A binder for this site on the DUF1795 domain-containing protein from Alteromonadales faces a mixed chemical problem. The target's β-strands offer backbone groups for hydrogen bonding, while hydrophobic side chains lie close to charged lysines and aspartates. The starting design, a 74-residue minibinder, pairs its second and fifth strands with strands of the target.

Target sequence: MKAIISLLLAIIPSTASSHDLAEYPKSICTESDLTLKIVDVSYCVPKNTLDKVDFLGLNSHTVTISNGEDELTIGLNPPNIAISNLHKKFNVSVHDFFLGLYRNTLKTEKLALIKQAFDINESNKMKVYKKGNLFAFTITGSNIDYDRVYLNKIGSDIIYQITGEYDDKQLLEILARITY

Starting binder sequence: MSLKPETIKIILDDPDGEPVTLELTLPASITIVSIKPKKREDDDDIVRVTIELTLRDDDGDEKTITLNAYFPAN

Predicted complex (target, then binder):
């Protein structure tokens, strides 16, 4: 009686549509939050955490929010500013440009130099989060002036950048506070 | 206790392009106590406007938010 073979259950994350992509975090916004909206991107913050808002309508369209010494900047950047129109140089979409950086699939001998210009190196890491056609390309680490997220929807040239000083846990919270 | 959420809009008109807006939406539990323009500073090419927004929650706690908007001079 009983040859029970206990097979090891491998807990495999099943949240990505591709094995190298992560699921975009679920929203943590509540009805008690303040909501900032710049063009099409909304960001929710808990009440009493917002000290200052700096809205720039100069050469870029950015908002910086402050909670004490903590700052977060959300900006709408055209591709000529955000990525120097490099997607056009390689004849790819904005989406495929960022994926090509992540997957090392851009067809150029200069890929390492381009990645270095985006602060993708041994001390910083790139991650990709997906929800439907929305992609968050994140670059964080110890050798970067500002951590950053590039938000882009497949088929769009629109890029939002979210910059600040944040670790991996705070990054997930930031993504969870964004509605796009 | 507000009956509905309120939204504050800052609209930066661009005579050569589309206006850019920042919206701040307050939950129903937040009341606007005051909106106080503080200063307007002009540089050669840049105008800075500062507004103090004072909010009160359901517990009676007040918080002042500083709003700065920067836009091109005419």
């Amino acid at each position: 009686m009983k040859a029970i073979i206990s097979l090891l259950l491998a807990i495999i994350p099943s949240t990505a549509s591709s094995h190298d992509l992560a699921e975009y975090p679920k929203s943590i916004c509540t009805e008690s939050d303040l909501t900032l909206k710049i063009v099409d991107v909304s960001y929710c913050v808990p009440k009493n955490t917002l000290d200052k808002v700096d809205f720039l309508g100069l050469n870029s369209h950015t908002v910086t929010i402050s909670n004490g010494e903590d700052e977060l900047t959300i900006g709408l950047n055209p591709p000529n500013i955000a990525i120097s129109n490099l997607h056009k140089k390689f004849n790819v979409s904005v989406h495929d440009f960022f994926l090509g950086l992540y997957r090392n699939t851009l067809k150029t001998e200069k890929l390492a130099l381009i990645k270095q210009a985006f602060d993708i190196n041994e001390s910083n890491k790139m991650k990709v989060y997906k929800k439907g056609n929305l992609f968050a390309f994140t670059i964080t680490g110890s050798n970067i002036d500002y951590d950053r997220v590039y938000l882009n929807k497949i088929g769009s040239d629109i890029i939002y950048q979210i910059t600040g000083e944040y670790d991996d846990k705070q990054l997930l919270e930031i993504l969870a506070r964004i509605t796009y | 206790m507000s009956l509905k959420p309120e939204t504050i809009k800052i609209i930066l008109d661009d005579p050569d392009g589309e206006p850019v807006t920042l919206e701040l939406t307050l939950p129903a539990s937040i009341t606007i106590v005051s909106i106080k323009p503080k200063k307007r500073e002009d540089d050669d090419d840049i105008v800075r406007v500062t507004i103090e927004l004072t909010l009160r929650d359901d517990d009676g706690d007040e918080k002042t938010i500083t709003l700065n908007a920067y836009f091109p001079a005419n």

Nothing here is measured in an assay: structures and binding effects alike are computed predictions. Every substitution is in the binder, and each mutant is compared with the parent sequence, the best design up to that point.

## Mutant 1

Q: Are lysine in place of Glu23 and methionine in place of Leu24 likely to strengthen binding?

A: No, the pair is predicted to be neutral, and the parent stays. On strand 2, Lys23 loses glutamate's packing against target Lys37 but keeps the backbone hydrogen bond to it. Met24 meets target Leu36 as leucine does. Keeping the strand pairing and a hydrophobic side chain may explain the tolerance.

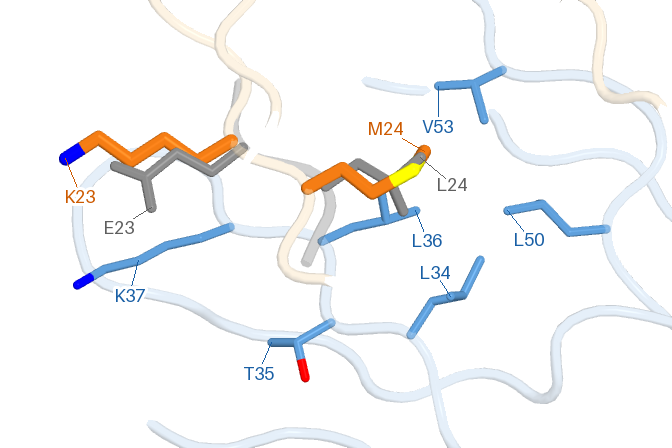
Lysine in place of Glu23 and methionine in place of Leu24 near target Leu36 and Lys37, with old side chains gray, new ones orange and target residues blue. These views use one predicted model apiece and draw its polar contacts as dashes; a bond that most other predictions lack is treated as absent in the text.

## Mutant 2

Q: Does alanine in place of Val20 improve or worsen binding?

A: It improves predicted binding, and this mutant becomes the parent. The smaller strand 2 residue still touches target Phe55 and His61, while binder Leu22 gains contact with target Ile38. Less bulk may let the strand settle more comfortably.

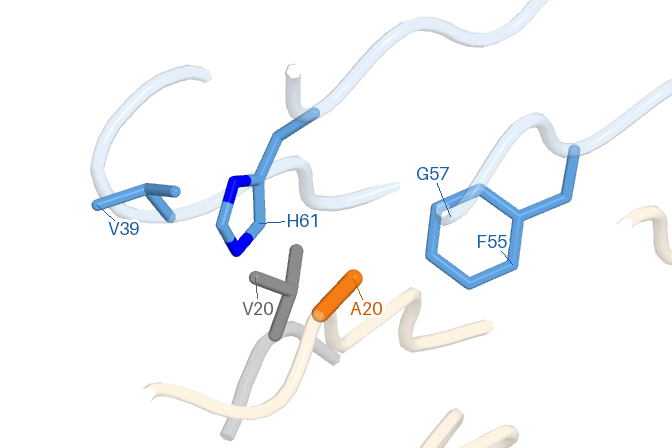
Alanine in place of Val20 near target Phe55 and His61.

## Mutant 3

Q: Is there any binding penalty from isoleucine in place of both Leu12 and Thr21?

A: None; the model predicts a bonus, and both are kept. On strand 1, Ile12 retains target Phe55 but loses Gly57. On strand 2, position 21 only grazes the target before and after. These contacts do not explain the gain.

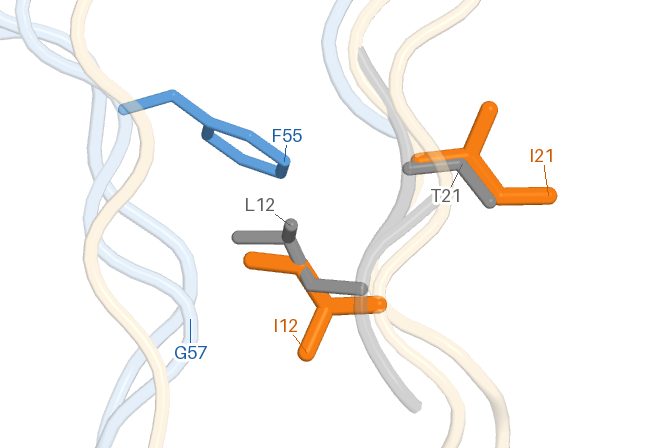
Isoleucine in place of Leu12 and Thr21, with target Phe55 and Gly57.

## Mutant 4

Q: Which binds more tightly, the parent sequence or the mutant with valine in place of Leu67?

A: The parent, by a large predicted margin, so it stays. Both side chains rest against target Val53 from strand 5. Elsewhere, binder Leu55 loses target Leu34, and binder Lys63 loses its packing against target Lys47 and Asp51. In this parent, the shorter side chain may disturb the surrounding fit.

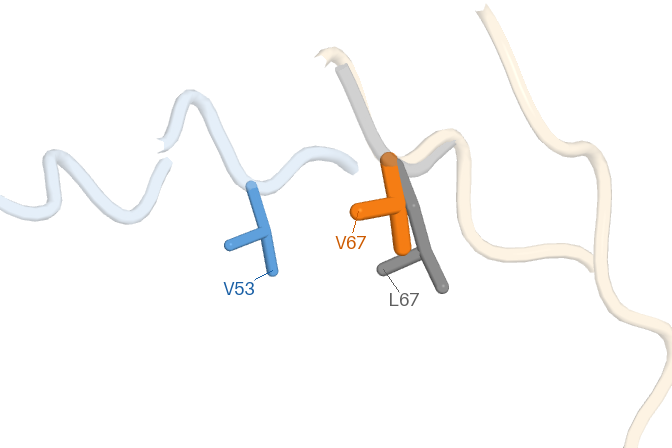
Valine in place of Leu67 beside target Val53.

## Mutant 5

Q: Are isoleucine in place of Thr66 and phenylalanine in place of Tyr70 likely to strengthen binding?

A: No, they are modelled as neutral, and neither is kept. Both strand 5 positions retain their backbone hydrogen bonds. Ile66 still meets target Lys52, and Phe70 still lies against target Asp54 and Leu56. The lost hydrogen bond from tyrosine to Asp54 appears dispensable.

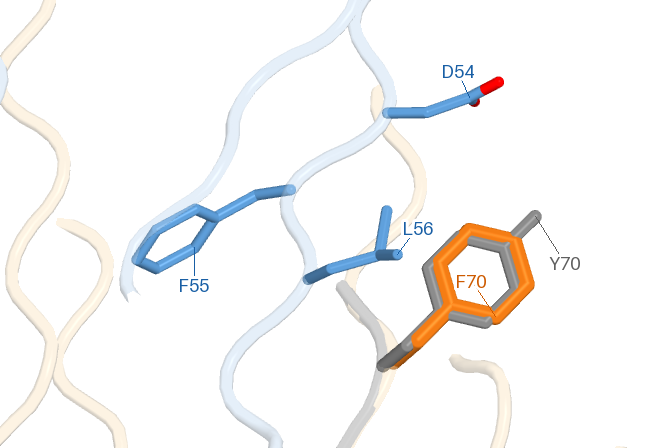
Phenylalanine in place of Tyr70 near target Asp54, Phe55 and Leu56.

## Mutant 6

Q: Does binding improve or worsen with isoleucine in place of Glu18 and Ala20, phenylalanine in place of Ile21, and asparagine in place of Pro27?

A: Predicted binding worsens greatly, and the parent stays. On strand 2, Ile18 has no lasting contact and Ile20 loses target Phe55, although Phe21 gains packing and a backbone hydrogen bond with target Val39. In the following loop, Asn27 trades proline's packing against target Ser32, Asp33 and Leu34 for a hydrogen bond to the Glu31 backbone. Lost packing is a plausible cause, but no single substitution can be blamed.

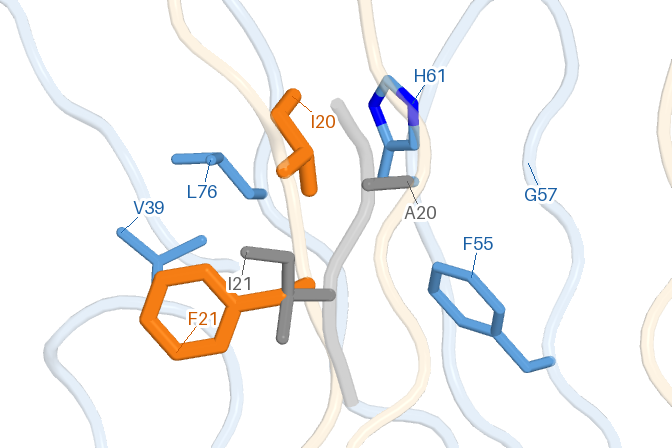
Isoleucine in place of Ala20 and phenylalanine in place of Ile21 near target Val39, Phe55 and His61.

## Mutant 7

Q: Any binding penalty from serine in place of Glu18 and glutamate in place of Tyr70?

A: Yes, a penalty is predicted, so both are dropped. Ser18 gives up only a faint touch on target His61. Glu70 keeps the backbone pairing but loses its contacts with target Asp54, whose like charge may repel it. Binder Ile10 and Ala20 also lose target Phe55, though binder Ile21 gains it. The two substitutions' effects cannot be separated.

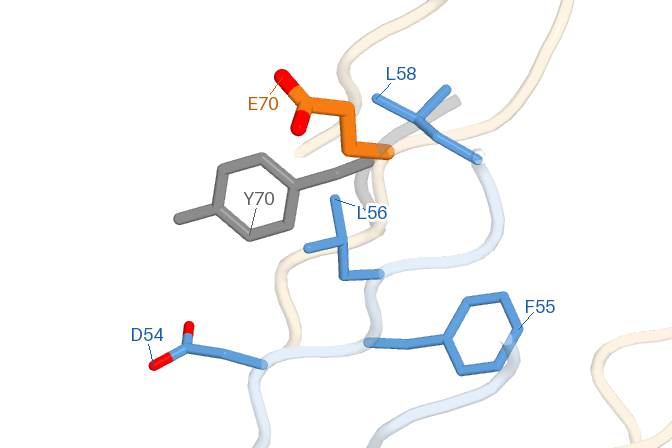
Glutamate in place of Tyr70 near target Asp54, Leu56 and Leu58.

## Mutant 8

Q: Take leucine in place of Asp13, tyrosine in place of Pro15, valine in place of Asp42 and phenylalanine in place of Tyr70. Which binds more tightly, mutant or parent?

A: The mutant is predicted to, and it becomes the parent. Unlike proline, loop residue Tyr15 reaches target Leu58 and Asn59. Its neighbour Asp14 now meets target Gly57 and Leu58 and hydrogen bonds to His61. Leu13 only brushes target Gly57, Val42 makes no lasting contact, and Phe70 keeps the ring's packing. The newly engaged loop is a likely contributor, though it is not tested alone.

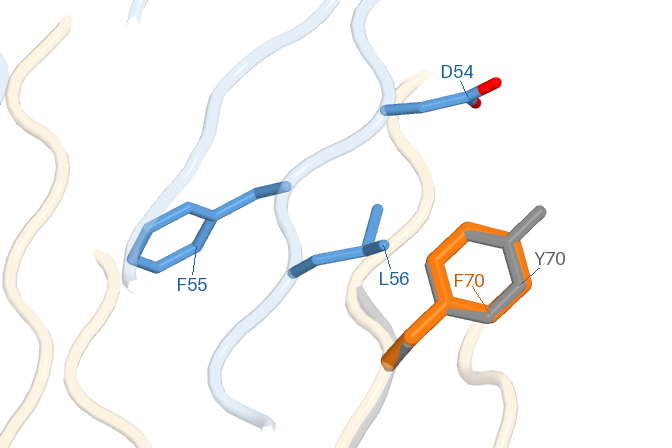
Phenylalanine in place of Tyr70 beside target Asp54, Phe55 and Leu56.

## Mutant 9

Q: Is methionine in place of Ile30 likely to strengthen binding?

A: No, the prediction is about even, and the parent stays. Either side chain reaches from strand 3 to target Lys47, perhaps along its hydrocarbon stem. Binder Leu24 and Leu55 lose target Leu34 without evident cost.

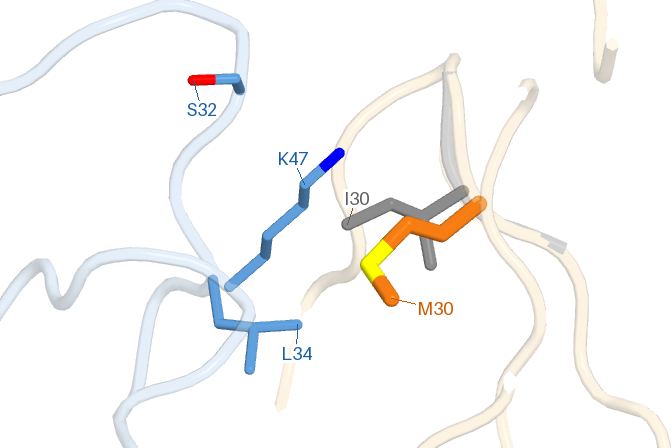
Methionine in place of Ile30 near target Leu34 and Lys47.

## Mutant 10

Q: Can you tell whether lysine in place of Leu67 improves or worsens binding?

A: It sharply worsens predicted binding and is discarded. Leucine rests against target Val53, but the mutant cannot be placed reliably on the target, so its contacts are unknown. Burying a charge beside valine is probably costly.

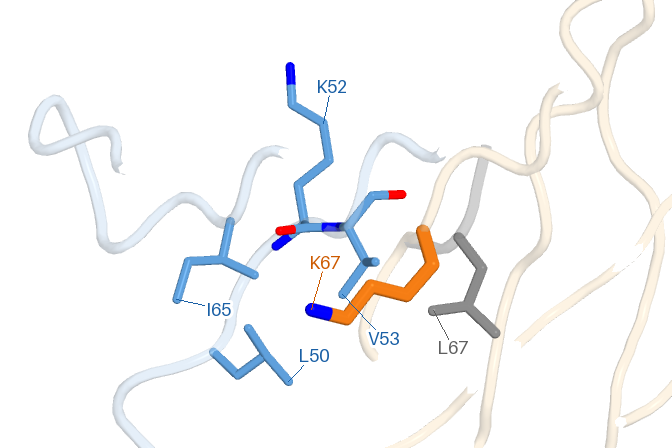
Lysine in place of Leu67, overlaid on the parent's pose near target Leu50, Lys52 and Val53.

## Mutant 11

Q: Any binding penalty from leucine in place of Ile12?

A: None is predicted, and no bonus either, so Ile12 stays. In this parent, both isomers contact target Phe55 and Gly57. This hints that Ile21 matters to the gain in mutant 3, although the surrounding sequence now differs.

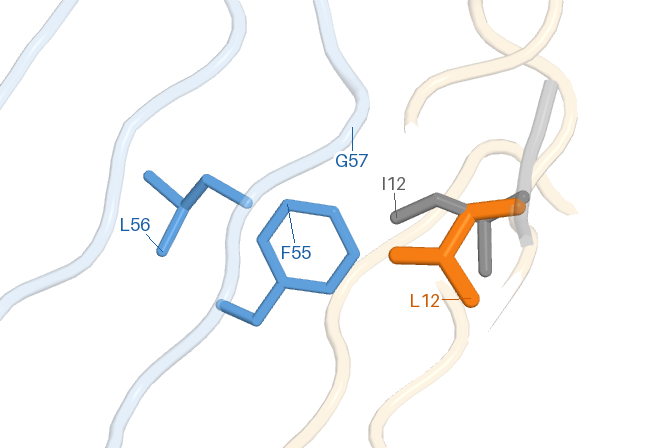
Leucine in place of Ile12 near target Phe55 and Gly57.

## Mutant 12

Q: Compare tyrosine in place of Lys63 with the parent sequence: which binds more tightly?

A: Neither; they look equivalent in the model, and lysine stays. On strand 5, Lys63 touches target Lys47 and Asn48 and forms a salt bridge with Asp51. Tyrosine keeps only packing against Asn48. The bridge may add little because water competes for both charges.

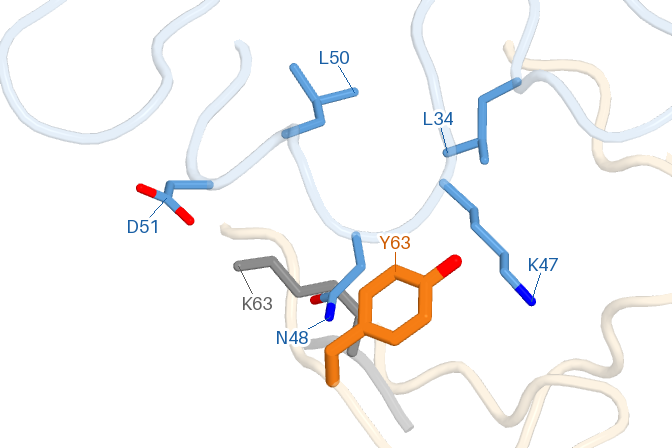
Tyrosine in place of Lys63 near target Lys47, Asn48 and Asp51.

## Mutant 13

Q: Are leucine in place of Ile12, valine in place of Ala20, leucine in place of Ala69 and tyrosine in place of Phe70 likely to strengthen binding?

A: No, the set is predicted to be neutral and is not kept. Positions 12, 20 and 70 hold their contacts. On strand 5, Leu69 presses against target Phe55, which alanine hardly reaches, while binder Asp14 loses target Gly57 and Leu58. Gains and losses may cancel.

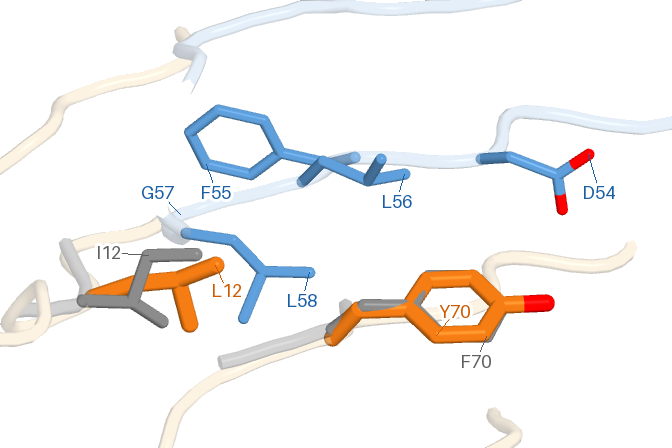
Tyrosine in place of Phe70 and leucine in place of Ile12 near target Asp54, Phe55 and Leu56.

## Mutant 14

Q: Do tryptophan in place of Asn68 and leucine in place of Phe70 improve or worsen binding?

A: They worsen computed binding, and the parent stays. Strand 5 remains paired and Trp68 gains target Lys52, but asparagine's hydrogen bond and phenylalanine's packing with target Asp54 both disappear. A poorer fit around Asp54 may be responsible, through either substitution or both.

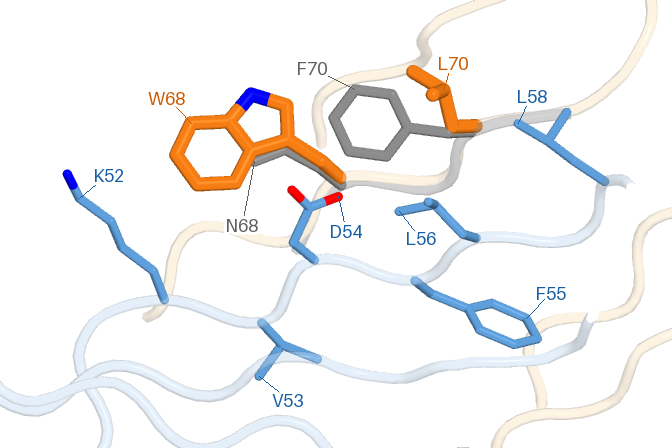
Tryptophan in place of Asn68 and leucine in place of Phe70 near target Lys52, Asp54 and Leu56.

## Mutant 15

Q: In the current parent sequence, is there any binding penalty from valine in place of Leu67?

A: The model finds none, and no bonus either, so leucine stays. Contact with target Val53 persists, now without the other losses seen in mutant 4. The substitutions from mutant 8 may steady the interface enough to tolerate a shorter side chain.

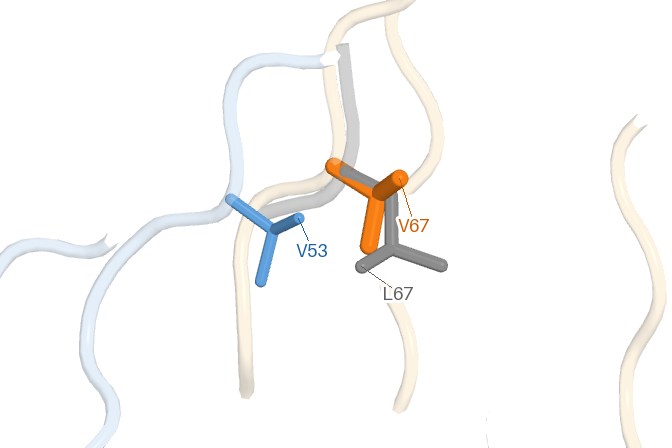
Valine in place of Leu67 next to target Val53.

## What this target wants

The best design is mutant 8, predicted to bind far better than the start. It carries Ile12, Leu13, Tyr15, Ala20, Ile21, Val42 and Phe70.

Final binder sequence: MSLKPETIKIIILDYDGEPAILELTLPASITIVSIKPKKREVDDDIVRVTIELTLRDDDGDEKTITLNAFFPAN

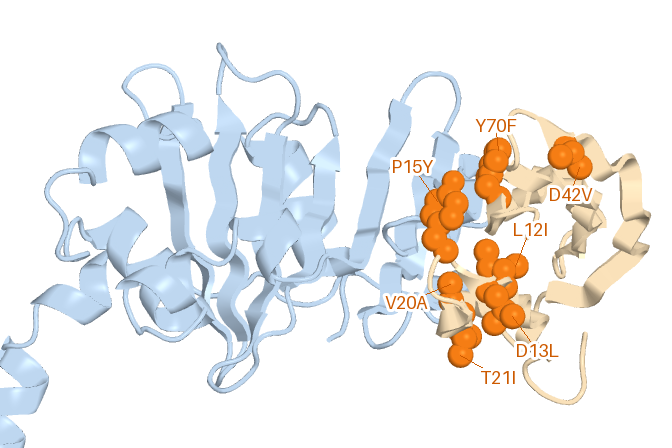
The final complex, with the target pale blue, the binder pale orange and side chains that differ from the start as orange spheres.

The predictions favor two paired strands. Binder positions 23 and 25 hydrogen bond to the backbone of target Lys37 and Thr35, and positions 66, 68 and 70 to the target stretch from Asp51 to Gly57.

Around target Phe55, they favor hydrophobic binder residues: Ile10, Leu22, isoleucine or leucine at 12, and a small alanine at 20. On strand 5, they favor a hydrophobic residue at 67, most dependably leucine, with Asn68 and an aromatic ring at 70 beside target Asp54. A loop reaching target Leu58 and Asn59, as with binder Tyr15, probably helps. Binder positions 23, 24, 30, 63 and 66 tolerate the alternatives tried.

The predictions argue most clearly against lysine at binder position 67. On the less certain evidence of combined substitutions, they also discourage glutamate or leucine at 70, tryptophan at 68, isoleucine at 20 and asparagine in place of Pro27.